Shaping a nanobody against a sigma-E factor

A tyrosine, the first of an adjacent pair on a helix, marks today's site, among aliphatic side chains and acidic loops. Our target is an RNA polymerase sigma-70 factor of the sigma-E family, from Actinomycetes. Every structure and outcome here is computed rather than measured.

The target: MSDRPDEGYREYVDARLPALQRLAYLLCHDRHRADDLIQEALIKLYLRWDRARAASDLHAYARTTLVRTFLSERRTNWARRVVLVDRLPDEAATTDPDAASGVAVRAALATLPPRQRAVIVLRYYSDLSVEETGQTLGCAAGTVKSQTAKGLAALRRALPDVEPNGAATTRTRS

Our starting nanobody: DVQLQESGGGLVQAGGSLRLSCAASGSISGFLITGWWRQAPGKEREFVARIAIGNLKRLADSVKGRFTISIDSAENTLALQMNRLKPEDTAVYYCFANNGDEYWGQGTQVTVSS

Predicted complex (target, then binder):
């Protein structure tokens, strides 16, 4: 137990900020917006620190704070003010997806509506179950499942899966 | 930091099979993209296969139908099953992963004799 409330908070942030930054970057497709999101989430975490430190899973609480800040934030102004920052420059430089860099994957994620993007990131990057994702987002499991299906369909169009040759498939681009 | 360690390479006759594994020091499910590249002597490194977020797989045309890529969550490993190997598959195979930062293994040699 920390002798000062801010020591426990600072210790947590020092240990976990990189993980939160990575998550914020996947939710926001540019670093300035991700930094703004992190700052807003960290302020909320500080103001709620007594509740956060009492939670059974502090990092899950912080992650929930971050994701809900992303979604509940009426960020219509940042979407309107900011064109695609970084202008997807790696996309312009190559004709094939850069399989190692993740640029194409981040660009594809950026095309998803915010809630679909959050669901995909929580389910597959944060490895949360349908139930845990629903708890994080404050929505029913059915909503998580439907948003997952829609998000994966959109990603599949942007990052096509390759089926083995000779498979009987009628799949076309969609 | 994440460290990637490949295993499973070796010498095999044409038509044979090998299974490559890549162990990660952190959770393999926390990657945006993970996969395999290879480099033959005197050639540039080339893409083999990858899994992106959402279990979205892609294989290079040269290996479609022969190679399969998968993640084993229980063992926290990325695997490449290579069937019907050809001499032109001879290369050093590198595991890679990206969780926001890019990581590469040191490589494992696969040699396919005719």
């Amino acid at each position: 137990m920390s002798d000062r409330p801010d020591e426990g908070y600072r210790e947590y942030v020092d240990a976990r900020l990189p993980a939160l930054q990575r998550l914020a970057y996947l939710l926001c497709h540019d670093r300035h917006r991700a930094d703004d999101l992190i700052q807003e989430a960290l302020i909320k975490l500080y103001l709620r620190w007594d509740r956060a430190r009492a939670a059974s899973d502090l990092h899950a609480y912080a992650r929930t704070t971050l994701v809900r800040t992303f979604l509940s934030e009426r960020r219509t102004n940042w979407a309107r003010r900011v064109v695609l920052v970084d202008r997807l420059p790696d996309e312009a430089a190559t004709t094939d997806p850069d399989a190692a860099s993740g640029v194409a994957v981040r660009a594809a994620l950026a095309t998803l509506p915010p809630r679909q993007r959050a669901v995909i990131v929580l389910r597959y990057y944060s490895d949360l179950s349908v139930e845990e994702t629903g708890q994080t987002l404050g929505c029913a499991a059915g909503t998580v499942k439907s948003q997952t299906a829609k998000g994966l369909a959109a990603l599949r169009r942007a990052l096509p899966d390759v089926e083995p040759n000779g498979a009987a498939t009628t799949r076309t681009r969609s | 930091d994440v460290q990637l360690q490949e295993s499973g390479g070796g010498l095999v006759q044409a038509g044979g099979s090998l299974r490559l594994s890549c162990a990660a020091s952190g959770s393999i499910s926390g990657f945006l993209i993970t996969g395999w590249w290879r480099q033959a002597p005197g050639k540039e490194r080339e893409f083999v296969a990858r899994i992106a977020i959402g279990n979205l797989k892609r294989l290079a045309d040269s290996v479609k139908g022969r190679f399969t890529i998968s993640i084993d969550s229980a063992e926290n490993t990325l695997a490449l099953q290579m069937n019907r190997l050809k001499p032109e598959d001879t290369a050093v195979y590198y595991c890679f992963a990206n969780n926001g930062d890019e990581y590469w293994g040191q490589g494992t040699q696969v040699t396919v004799s005719s």

Numbering is sequential along each chain, not by antibody convention. Each round makes swaps in the parent sequence, the best binder so far, and is compared with it.

Round 1. We begin with Ile33Asp in CDR1, where the isoleucine rests against target Val105. The predicted verdict: binding is much worse. The model cannot place this variant reliably, probably because a charge on a nonpolar surface gives up water and gains no partner.

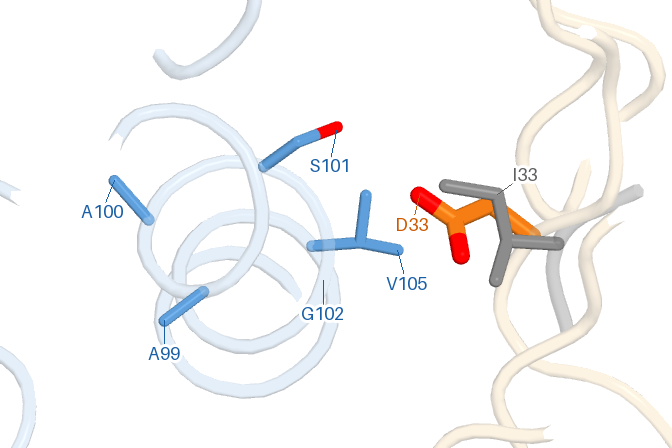
Ile33Asp near target Gly102 and Val105, with the old side chain gray, the new one orange and the target's residues blue. Each close-up shows one of several predicted models, with close polar atoms joined by dashes; some don't hold up in repeat predictions, and the text doesn't count them.

Round 2. Next comes Leu32Ile + Glu102Leu. Leu32 in CDR1 lies against target Leu26, Gly102, Val105 and Arg106, while Glu102 in CDR3 grazes target Ser101. Applied to the parent, the pair strongly disfavors predicted binding. The pose moves, Ile32 trades target Arg106 for Tyr125, and Leu102 meets target Asp98. We cannot blame either swap alone.

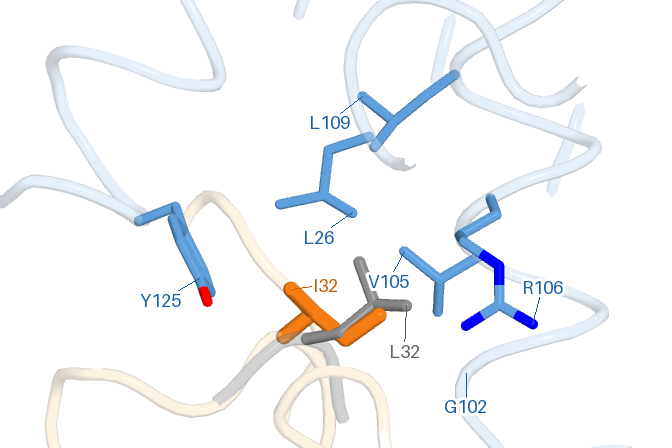
Leu32Ile beside target Leu26, Val105, Arg106 and Tyr125.

Round 3. Asn99Lys changes a CDR3 residue with a backbone hydrogen bond to target Tyr125. The computed effect is favorable, and Lys99 joins the parent sequence. That bond persists, and binder Arg58 gains a salt bridge to target Asp161. The lysine adds no contact itself, so its benefit may be indirect.

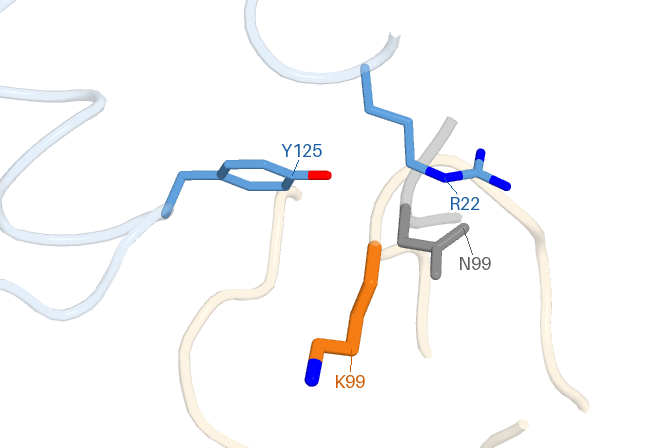
Asn99Lys with target Arg22 and Tyr125.

Round 4. Now we take Leu32Ile alone, with the leucine touching target Leu26, Val105 and Arg106. Relative to the parent, the predicted association is about the same, and we keep leucine. Isoleucine again exchanges target Arg106 for Tyr125, apparently an even trade between similar hydrophobic side chains.

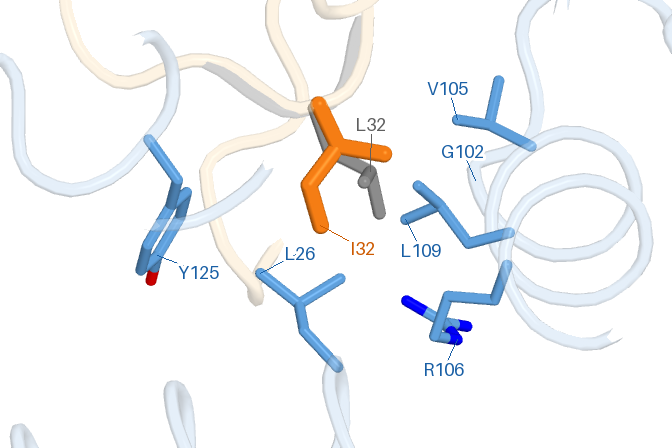
Leu32Ile among target Leu26, Val105, Arg106 and Tyr125.

Round 5. Arg50Leu + Ile53Leu takes us to CDR2. Arg50 brushes target Leu159, and Ile53 nestles against target Leu109, Ile120 and Tyr124. Predicted affinity falls sharply. No dependable pose emerges. Leucine's different branching may fit poorly at 53, though losing the arginine could also matter.

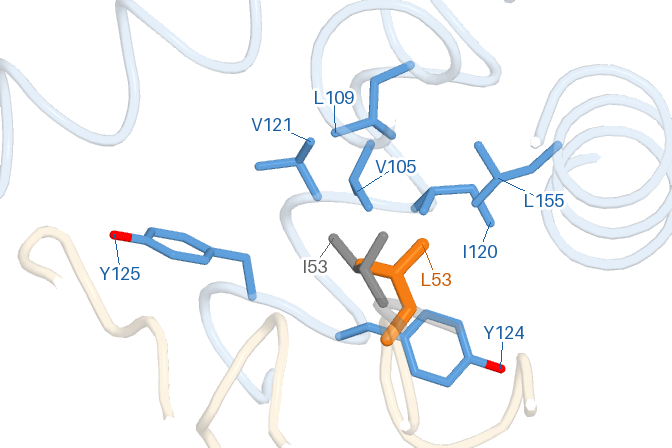
Ile53Leu, overlaid on the parent's pose, near target Leu109, Ile120 and Tyr124.

Round 6. In Gly54Tyr + Asn55Lys, both original CDR2 residues lightly touch target Tyr124, and the glycine also grazes target Leu152. The modelled verdict: far worse binding. The placement becomes uncertain. Perhaps this turn lacks room for larger side chains, or needs glycine's backbone freedom.

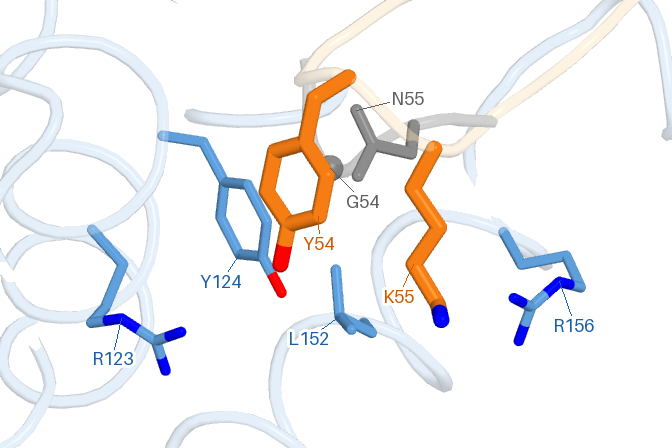
Gly54Tyr + Asn55Lys, overlaid on the parent's pose, near target Tyr124 and Leu152.

Round 7. Back in CDR1, we try Ser29Asp + Gly30Asp. Ser29 hydrogen-bonds to target Asp127, and Gly30 skims target Tyr124 and Tyr125. These swaps heavily disfavor binding in the prediction. The hydrogen bond goes, leaving both aspartates only glancing tyrosine contacts. Repulsion from target Asp127 is a plausible cause.

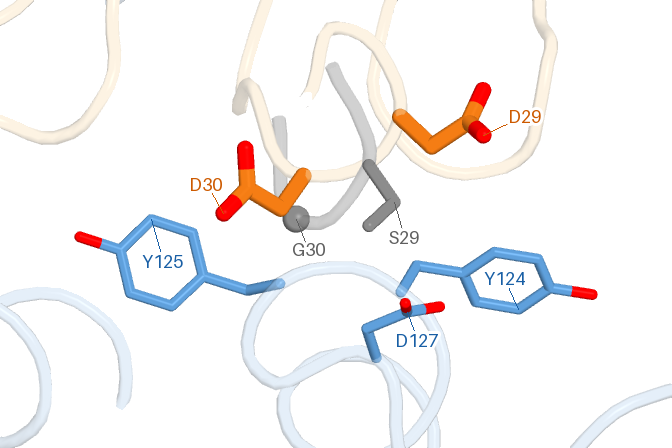
Ser29Asp + Gly30Asp with target Tyr124, Tyr125 and Asp127.

Round 8. Gly30Thr + Leu56Ile pairs that glycine with a CDR2 leucine lying against target Leu155, Arg156 and Leu159. The predicted effect is unfavorable. Ile56 keeps those partners and Thr30 also grazes target Asp127, but the pose shifts. Binder Lys99 loses its bond to target Tyr125, and binder Asp101 its salt bridge to target Arg22. Either newly beta-branched residue might nudge the loops out of line.

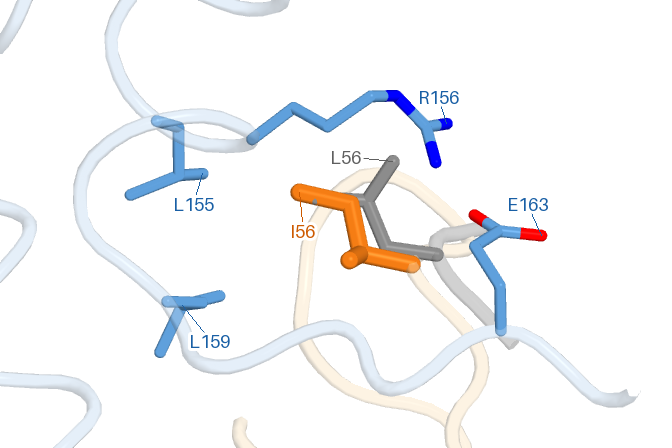
Leu56Ile beside target Leu155, Arg156 and Leu159.

Round 9. Ile53Val removes one carbon from the CDR2 side chain touching target Leu109, Ile120 and Tyr124. Compared with the parent, the modelled association is far weaker. Valine retains only Tyr124, and the binder shifts, bringing its Ile33 and Phe47 onto target Ala100. This hydrophobic patch seems to need isoleucine's reach and shape.

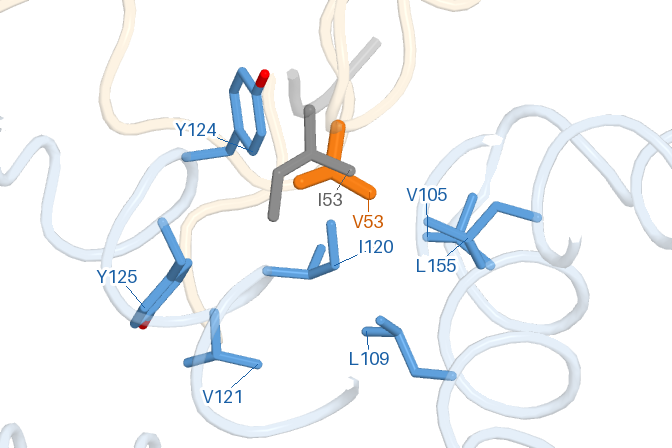
Ile53Val facing target Leu109, Ile120 and Tyr124.

Round 10. Phe31Ile replaces a CDR1 ring that only brushes target Tyr124 and Tyr125. Expected affinity is reduced. Ile31 makes no lasting contact, and the salt bridges from binder Arg58 to target Asp161 and binder Asp101 to target Arg22 disappear. The ring may support the loop's shape.

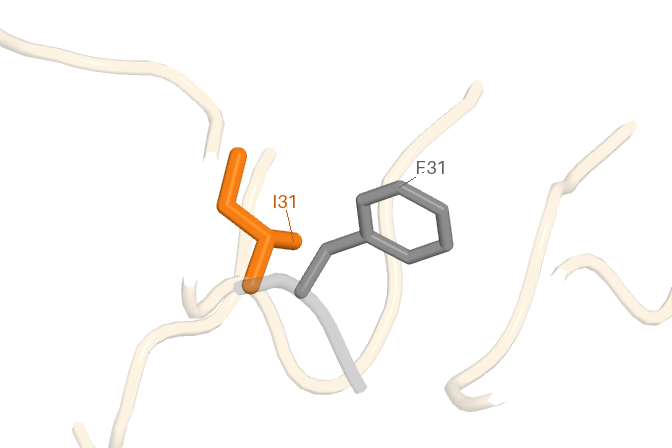
Phe31Ile, with no target residue close enough to draw.

Round 11. Consider Ser29Lys + Glu102Leu. Ser29 in CDR1 hydrogen-bonds to target Asp127, while Glu102 in CDR3 presses against the like-charged target Asp98. Our computed verdict: binding improves, and both swaps carry forward. Lys29 just reaches target Asp127, and Leu102 grazes target Pro97. Better charge matching could explain it, but Glu102Leu was also in the unfavorable pair of round 2, so its value may depend on context.

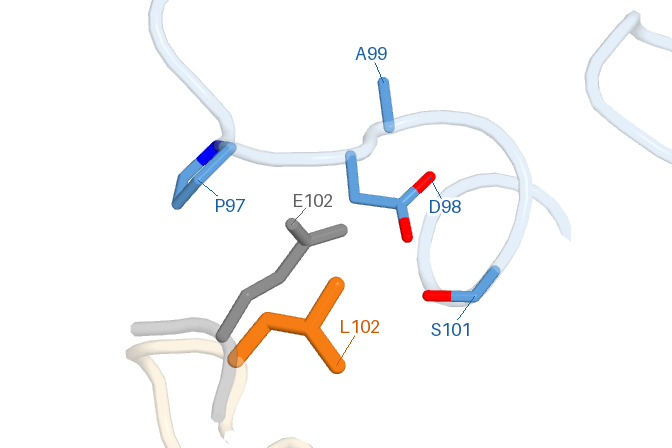
Glu102Leu near target Pro97 and Asp98.

Round 12. Lys99Val revisits the CDR3 residue whose backbone bonds to target Tyr125. Applied to the parent, it disfavors predicted binding. The bond survives, but binder Ile33 leaves target Val105. Asparagine, lysine and valine all make this bond, so the preference for lysine may reflect overall charge or loop conformation.

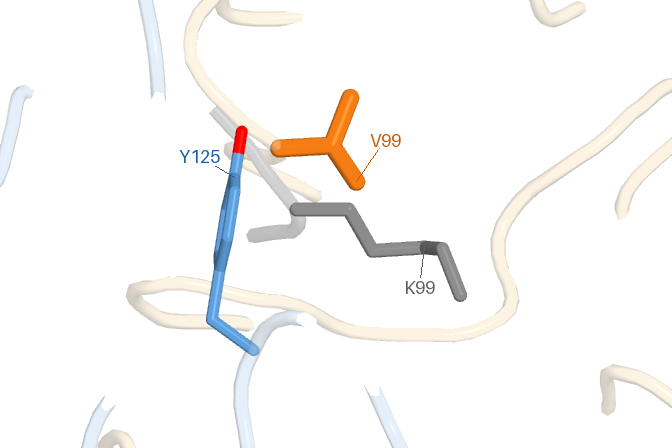
Lys99Val beside target Tyr125.

Round 13. Gly30Arg + Leu102Ser alters two light contacts: Gly30 in CDR1 with target Tyr124 and Tyr125, and Leu102 in CDR3 with target Pro97. The predicted effect is strongly unfavorable. Binder Ser102 and Trp104 gain hydrogen bonds to target Asp98, yet the pose moves, Arg30 grazes only target Tyr125, and binder Lys99 loses its bond there. New hydrogen bonds apparently need not make up for a displaced binder.

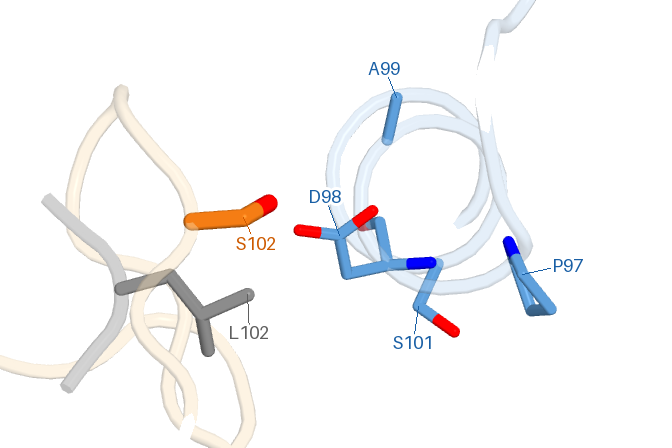
Leu102Ser near target Pro97 and Asp98.

Round 14. In Leu32Ile + Phe96Ile, the CDR1 leucine contacts target Leu26, Val105 and Arg106, while the CDR3 phenylalanine has no consistent partner. Relative to the parent, the predicted association strengthens, and we keep both. Ile32 again trades target Arg106 for Tyr125, and Ile96 skims target Ala100. The pose adjusts, bringing binder Ile33, Trp37 and Phe47 against target Gly102, Ala100 and Asp98, respectively. Removing the ring may let that target loop settle closer, although Phe96Ile is never tested alone.

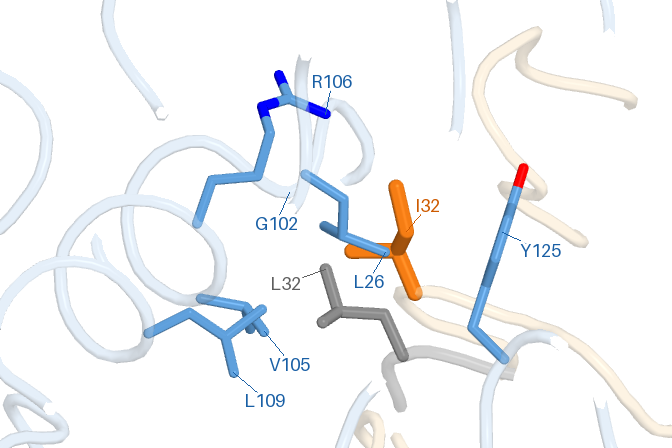
Leu32Ile with target Leu26, Val105, Arg106 and Tyr125.

Round 15. Asn55Val + Leu56Tyr changes CDR2, where Asn55 grazes target Tyr124 and Leu56 rests on target Leu155 and Arg156. Computed affinity drops steeply. The model finds no trustworthy arrangement. Tyrosine may be too bulky here, or valine may strain the turn.

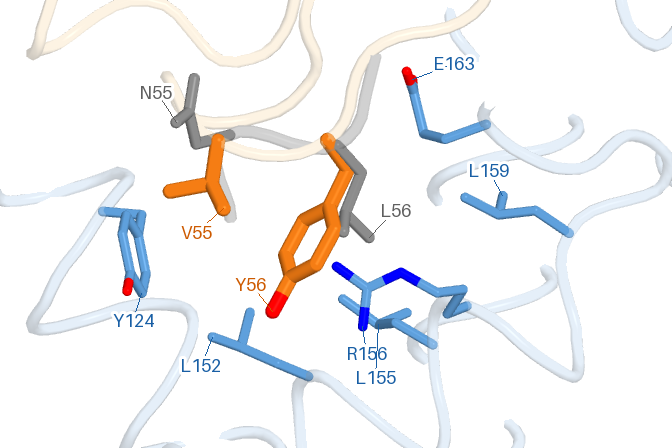
Asn55Val + Leu56Tyr, overlaid on the parent's pose, near target Tyr124, Leu155 and Arg156.

Round 16. Ala52Phe enlarges a CDR2 residue sitting against target Val105. The predicted verdict: much worse binding. The variant cannot be placed with confidence, most likely because a ring overfills a space that suits a methyl group.

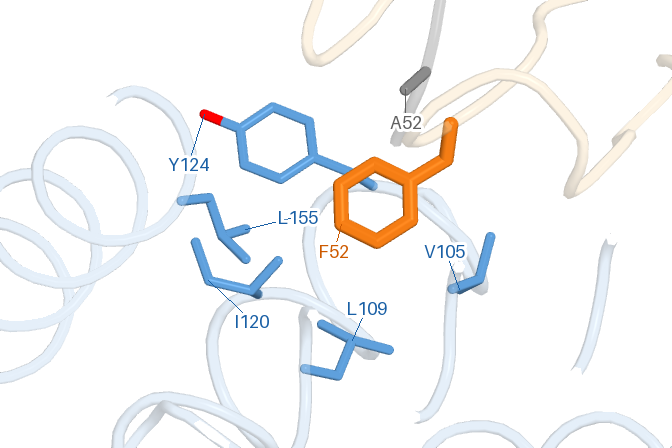
Ala52Phe near target Val105, Leu109 and Tyr124.

Our best design is that of round 14, carrying Ser29Lys + Leu32Ile + Phe96Ile + Asn99Lys + Glu102Leu. It has a confidently modelled interface and is predicted to bind far better than the start.

Its sequence: DVQLQESGGGLVQAGGSLRLSCAASGSIKGFIITGWWRQAPGKEREFVARIAIGNLKRLADSVKGRFTISIDSAENTLALQMNRLKPEDTAVYYCIANKGDLYWGQGTQVTVSS

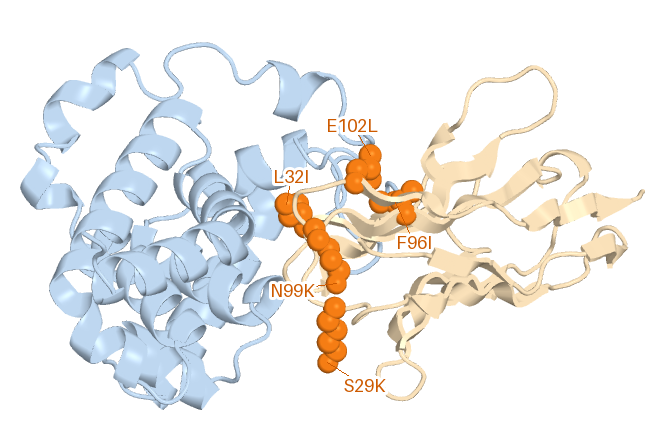
The final complex, with the target pale blue, the binder pale orange and side chains that differ from the start as orange spheres.

So what does this target want? The predictions favor a closely fitted hydrophobic center. Binder Ile53 meets target Leu109, Ile120, Val121 and Tyr124. Around target Val105, the binder offers a small Ala52, a nonpolar Ile33 and an aliphatic residue at 32, while its Leu56 covers target Leu155 and Arg156.

At the rim, the predictions favor lysine at binder position 99, its backbone bonded to target Tyr125, and retain binder Asp101 opposite target Arg22. With less certainty about individual credit, they favor binder Lys29 near target Asp127, and Ile96 and Leu102 beside the target's acidic loop.

They disfavor a charge at binder position 33, bulk at 52, a shorter side chain at 53 and swapping Phe31 for isoleucine. Every variant replacing binder Gly30, Gly54 or Asn55 also fares worse in the models, though always with a second swap, so those positions are best left alone for now.